# Designing a nanobody against a DUF1292 domain-containing protein from Desulfobacterales

Target sequence: MELDQTMEAYGFKISSSCSGFEWYVKEVEYKGNDAFVTITADDELHLPESVDEPVVVNITDHNSGNELETPQRFESLKSYLDTLNPPS

Starting nanobody, numbered sequentially along the chain: QVQLQESGGGSVQAGGSLRLSCVASGSSFKPRIMDWYRQAPGKQRELVAGINRNGRAIYGDFVKGRFTISRDNAKNTVYLQMDSLKPEDTAVYYCAADPFGGSPYGYDYWGHGTQVTVSS

Modelled complex:
Amino acid sequence: MELDQTMEAYGFKISSSCSGFEWYVKEVEYKGNDAFVTITADDELHLPESVDEPVVVNITDHNSGNELETPQRFESLKSYLDTLNPPS
Amino acid sequence: QVQLQESGGGSVQAGGSLRLSCVASGSSFKPRIMDWYRQAPGKQRELVAGINRNGRAIYGDFVKGRFTISRDNAKNTVYLQMDSLKPEDTAVYYCAADPFGGSPYGYDYWGHGTQVTVSS
Repeated sequence: MELDQTMEAYGFKISSSCSGFEWYVKEVEYKGNDAFVTITADDELHLPESVDEPVVVNITDHNSGNELETPQRFESLKSYLDTLNPPS
Repeated sequence: QVQLQESGGGSVQAGGSLRLSCVASGSSFKPRIMDWYRQAPGKQRELVAGINRNGRAIYGDFVKGRFTISRDNAKNTVYLQMDSLKPEDTAVYYCAADPFGGSPYGYDYWGHGTQVTVSS
């Protein structure tokens, strides 16, 4: 799927729970700590279906799982991706 | 090591209420997702409710507003408030946690279960 391939190019993988929660996840460094960035659709339950869809972005500590920031909503996945370095 | 400990199960008359708790131990472990499942004898295990760290919840269809999942991140504890209990809610209730939402090699962490028995 092209969206999934785009997200992979930005370093994201798909992950999910048995209860039906789904997200994109990427390992990052955040304020000197190893962290995970996660992205869901606005409902925080499903993957976004397109780059135009609103998303929620979480940053959590790699070791503890604690939220390092309050979840941030972006008006579109594209607007979030535009804040990142281009894919290599 | 991560451990999940359920409590609050027991016997209750139909129409009654119970509150289940599940604490995740292992001081650096802060699961992203915590769930409740149940399994009655001779039936498949089914999702009761799940909740993420932000408090967003999903419920199994049979719940129909009777149960409420909630979470205290400071205590690493998830709760299941069960109201208007029916005999068909009789089951072993399991807590489960998923720190990363399913790794190719990963397994969800599971508790040992707590029995809930609802008599007519």

Every structure and binding outcome here is a computational prediction rather than a measurement.

## CDR2 and its neighbouring loops

True or false: compared with the starting binder, I51F changes predicted binding very little.

Prediction: False; binding deteriorates. Neither version of this CDR2 position gives a reliable pose, so contacts cannot explain why the larger, aromatic side chain fares worse.

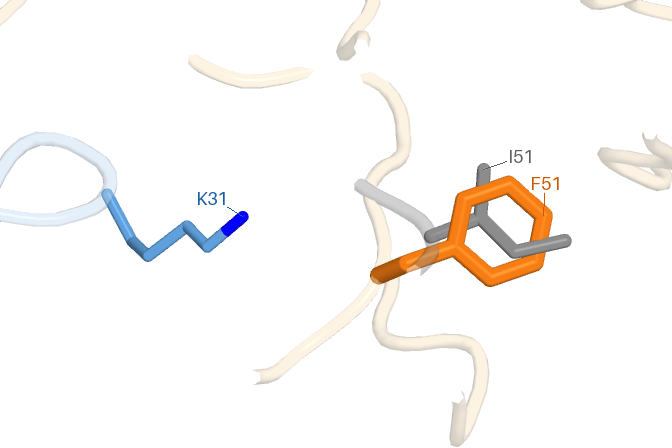
I51F near target K31, with the old binder overlaid on the new pose, the old side chain gray, the new one orange and the target blue. Here and below, any dashes link polar atoms that lie close in one sampled model; the discussion ignores those that don't recur across predictions.

What is the expected affinity change for the variant with R53K in CDR2 and F100Y in CDR3?

Prediction: None to speak of. Both substitutions are conservative, retaining a positive charge and an aromatic ring respectively. The binder's placement remains uncertain, and neither is kept.

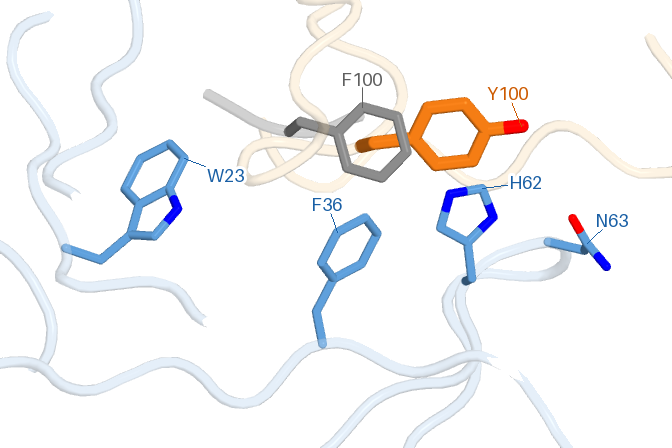
F100Y with target W23, F36, H62 and N63.

Is predicted binding gained or reduced with I33F in CDR1?

Prediction: Reduced. The ring may be too bulky here, though without a dependable pose that is only a guess.

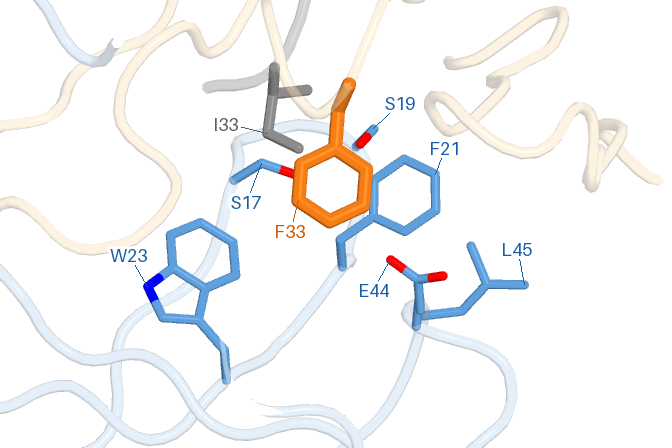
I33F with target residues including S17, F21 and W23.

How is modelled binding affected by R53I and I58G, both in CDR2?

Prediction: Negatively. One substitution removes a charge and the other a hydrophobic side chain. No trustworthy contacts show which matters.

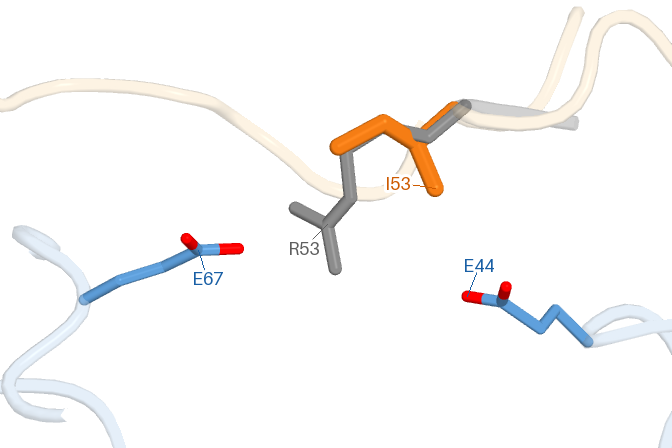
R53I near target E44 and E67, with the old binder overlaid on the new pose.

Does combining S28T in CDR1, I58S in CDR2 and G102L in CDR3 sacrifice predicted binding strength?

Prediction: Yes, strength is lost. The binder still has no well-defined placement, and the effects of the three substitutions cannot be separated.

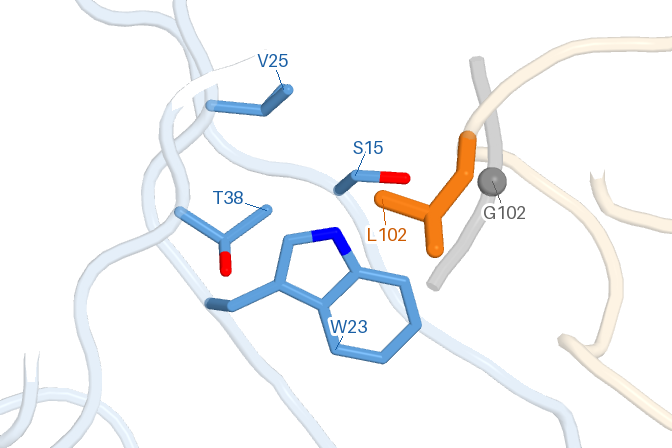
G102L near target S15, W23, V25 and T38, with the old binder overlaid on the new pose.

Is computed binding better after D35T in CDR1 and I51F in CDR2, or not?

Prediction: It is worse. The pose stays unresolved, and since I51F is unfavourable alone, this says little about removing the charge at binder position 35.

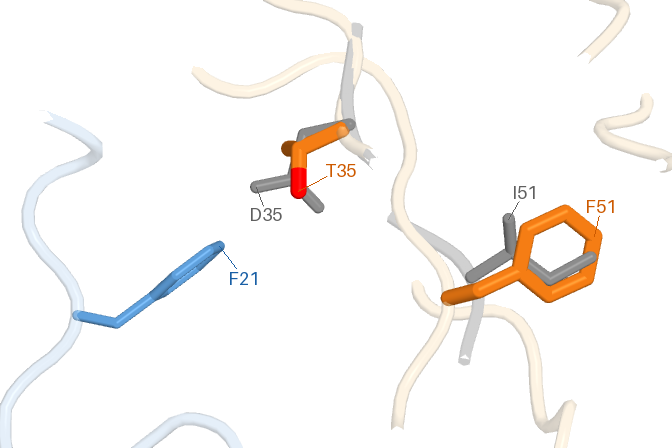
D35T and I51F near target F21, with the old binder overlaid on the new pose.

True or false: N52R, R53F and R56P together change predicted binding very little.

Prediction: False; binding deteriorates. This variant rearranges CDR2's charges and adds a ring and a backbone-restricting proline, but offers no credible pose from which to read a cause.

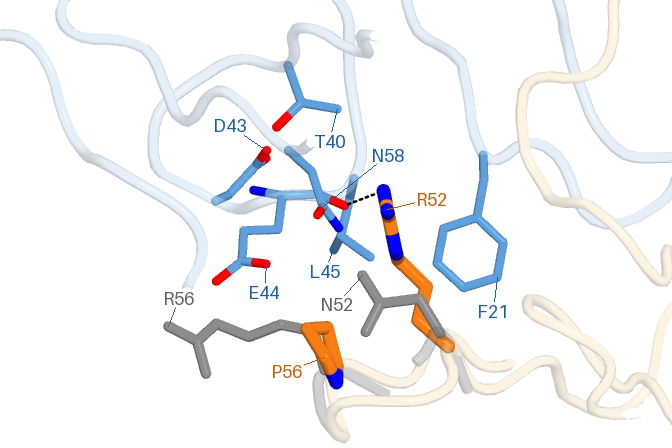
N52R and R56P with target residues including F21, D43, E44 and L45.

What is the expected affinity change for I58G alone?

Prediction: A decrease. Contacts remain uncertain, but every variant so far that shrinks binder I58 fares worse, suggesting that its hydrophobic bulk is useful. The starting binder is still the best design so far.

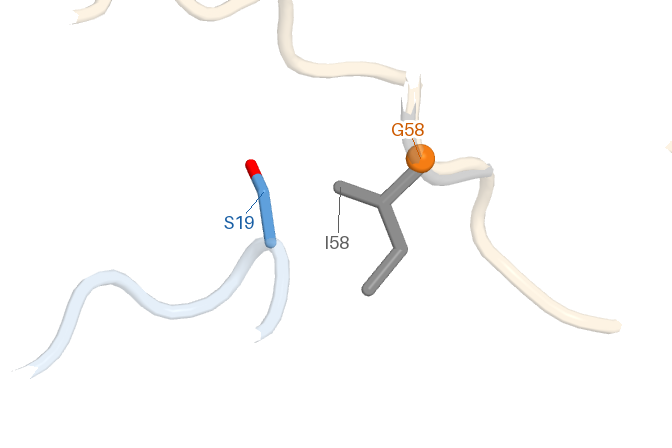
I58G near target S19, with the old binder overlaid on the new pose.

Is predicted binding gained or reduced with N54R in CDR2?

Prediction: Gained. The binder now settles into a credible pose, with its R54 lying against target E44 and forming a salt bridge to it. Arginine's length and positive charge probably suit this acidic loop better than short, neutral asparagine does. N54R is carried forward.

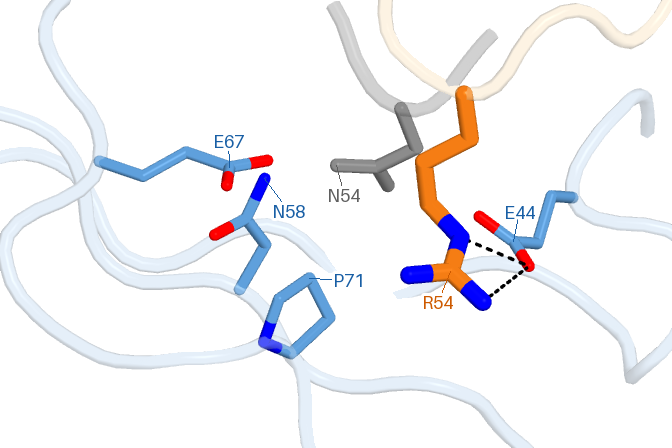
N54R with target E44, N58, E67 and P71.

## CDR1 and the surrounding surface

How is modelled binding affected by adding R32Q and I33V in CDR1 and I58F in CDR2?

Prediction: Negatively, by a large margin. Beforehand, binder R32 hydrogen-bonds to target T38, binder I33 rests against target S17, F21 and W23, and binder I58 meets target F21 and L45. Afterwards, no reliable pose remains. Glutamine may lack the reach, or phenylalanine may fit poorly, but no substitution can be singled out. None is kept.

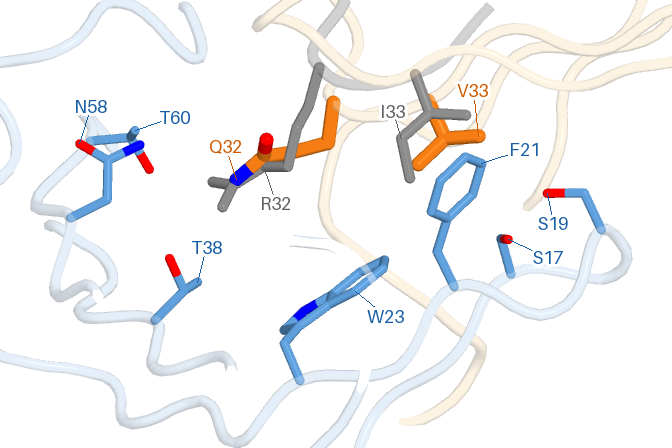
I33V and R32Q with target residues including S17, F21, W23 and T38.

Does combining F29A and K30I in CDR1 with G102D in CDR3 sacrifice predicted binding strength?

Prediction: No, strength improves. Binder A29 sits against target S64, whereas the phenylalanine had no lasting contact. Binder K30 grazed target S64, G65 and N66; isoleucine grazes only S64. Binder position 102 loses its faint contact with target S15 and W23. Alanine may let CDR1 approach more closely, though its contribution is not isolated. All three are kept.

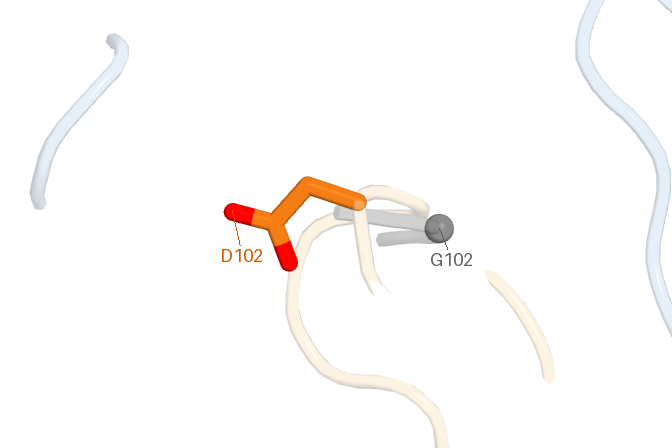
G102D, with the old binder overlaid on the new pose and no target residue close enough to draw.

Is computed binding better after D35N in CDR1, or not?

Prediction: It is far worse. Binder D35 hydrogen-bonds to target S19, and with asparagine the whole pose becomes uncertain. The side chains are similar in size, so the carboxylate, a stronger hydrogen-bond acceptor, seems important in this design. The aspartate stays.

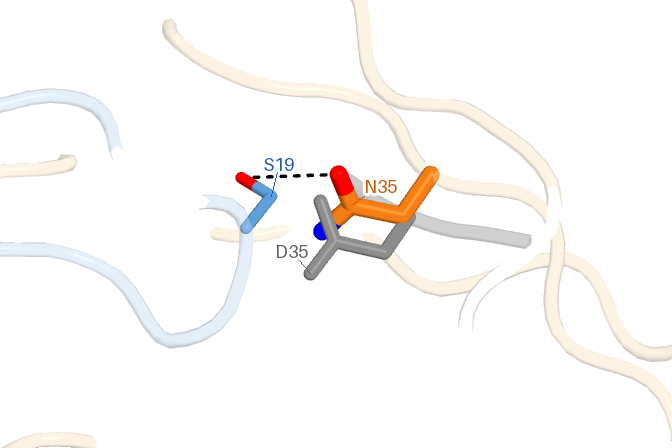
D35N with target S19.

True or false: compared with the best design so far, R53F and I58Y in CDR2 plus G106L in CDR3 change predicted binding very little.

Prediction: False; binding deteriorates sharply. Binder R53 lies against target G65 and hydrogen-bonds to its backbone, binder I58 meets target G20 and F21, and binder G106 brushes target C18. The variant cannot be placed reliably and is dropped. Both variants with a ring at binder position 58 fare badly, hinting at crowding, but both carry other substitutions.

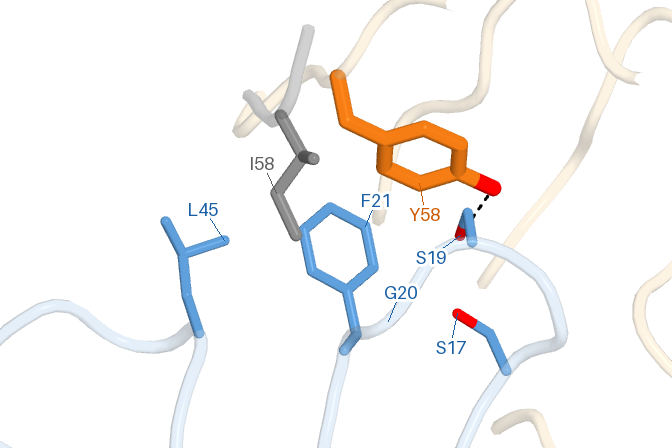
I58Y with target S17, S19, G20, F21 and L45.

What is the expected affinity change for I33V alone?

Prediction: An increase. Valine keeps isoleucine's packing against target S17 and F21 but gives up target W23, and binder A29 loses its packing against target S64. These losses do not explain the gain, though a smaller residue may fit more easily, consistent with I33F faring worse. I33V is kept, and suspicion for the earlier triple variant shifts towards R32Q or I58F.

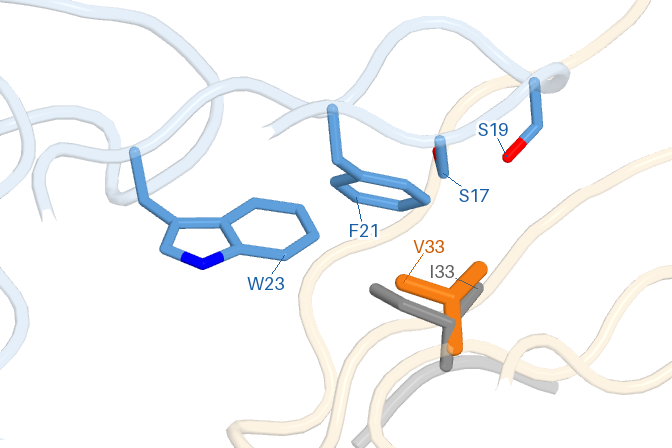
I33V with target S17, S19, F21 and W23.

## Where CDR1 and CDR3 meet the target

Is predicted binding gained or reduced with D35A in CDR1 and D98E in CDR3?

Prediction: Gained. Binder A35 only brushes target S19, losing the hydrogen bond. However, where binder D98 had no stable contact, the longer E98 lies against target S17 and C18 and hydrogen-bonds to the side chain and backbone of target S19. Elsewhere, binder R32 gains a hydrogen bond to target T38, while binder I58 and P99 gain packing against target L45 and W23 respectively.

Glutamate plausibly takes over as the carboxylate serving target S19, which would explain why binder D35 can go now but not in D35N. Both substitutions are carried forward.

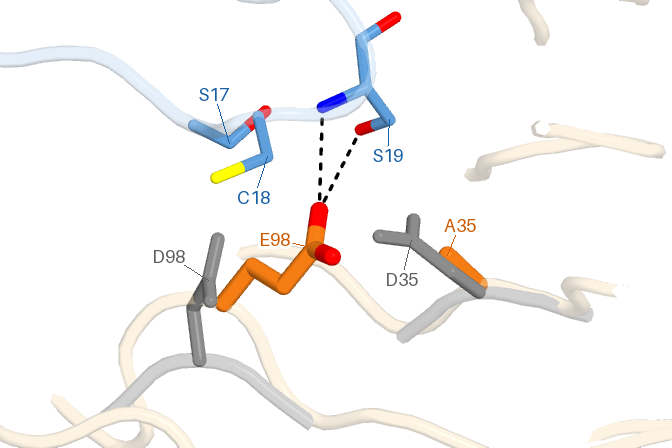
D98E and D35A with target S17, C18 and S19.

How is modelled binding affected by A35D in CDR1 with G106L in CDR3?

Prediction: Negatively. Binder D35 regains its hydrogen bond to target S19, but binder Y37 loses its bond to that residue's backbone, and binder R32 loses its hold on target T38. Binder position 106 makes no lasting contact either way. Binder D35 and E98 may repel each other, although an indirect effect of leucine is also possible. Neither substitution is kept.

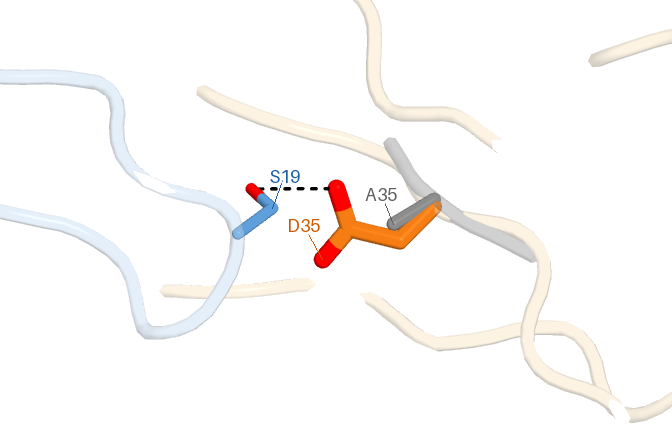
A35D with target S19.

Does combining I30L and R32S in CDR1 with P99V in CDR3 sacrifice predicted binding strength?

Prediction: Yes, a great deal. All three positions disengage: binder position 30 loses its backbone hydrogen bond with target S64, position 32 its contacts with target W23 and T38, and position 99 its packing against target W23. Binder Y37 also loses its bond to target S19, and binder E98 and D102 their packing against target S17 and F36 respectively. Serine is probably too short to replace arginine, but the blame may be shared. The variant is dropped.

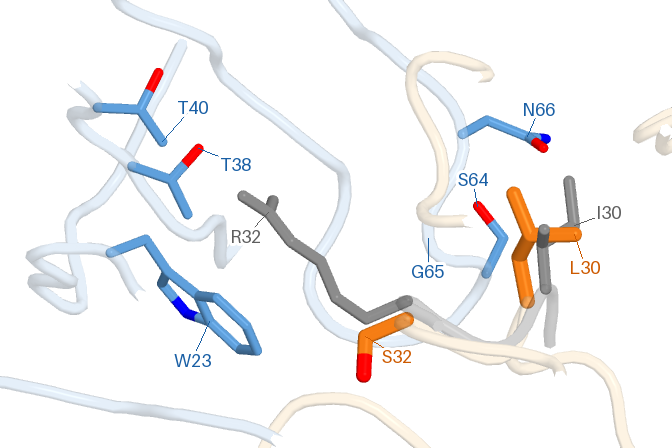
R32S and I30L with target residues including W23, T38 and S64.

## The whole interface

The best design overall carries F29A, K30I, I33V, D35A, N54R, D98E and G102D. It is predicted to bind far better than the starting nanobody, with moderate confidence in the modelled interface.

Final sequence: QVQLQESGGGSVQAGGSLRLSCVASGSSAIPRVMAWYRQAPGKQRELVAGINRRGRAIYGDFVKGRFTISRDNAKNTVYLQMDSLKPEDTAVYYCAAEPFGDSPYGYDYWGHGTQVTVSS

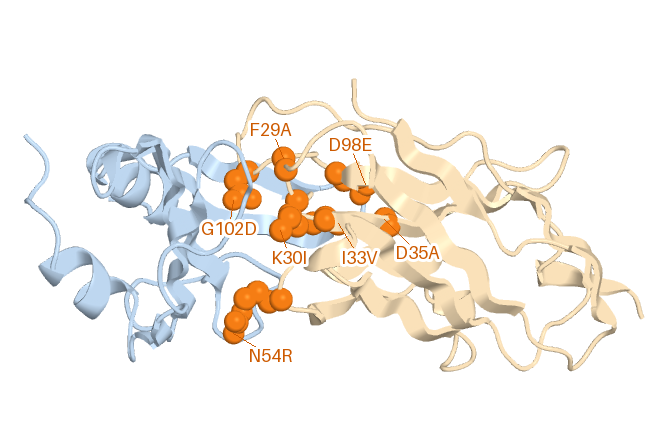
The final complex, with the target pale blue, the binder pale orange and side chains that differ from the start as orange spheres.

The predictions favour a long, positive side chain at binder position 54. In the final design, this arginine forms salt bridges with target E44 and E67, and binder R56 also pairs with target E44. Around target F21, they favour modest aliphatic side chains: valine at binder position 33 and isoleucine at 58.

Target S19 appears to want a well-placed carboxylate, best supplied by binder E98 with alanine at position 35, while the binder's framework residues Y37 and L47 add support. Binder R32 and P99 cover target W23, with the arginine also reaching target T38. Binder A29, I30 and R53 meet the target's S64–G65 loop, and binder D102 contacts target F36 and T60, though none of these positions is tested alone.

The predictions argue against phenylalanine at binder positions 33 and 51, glycine at 58, and leaving target S19 without an acidic partner. More tentatively, because the evidence comes from combined substitutions, they disfavour rings at binder positions 53 and 58, a shorter side chain at 32, leucine at 106, and aspartate at 35 alongside E98.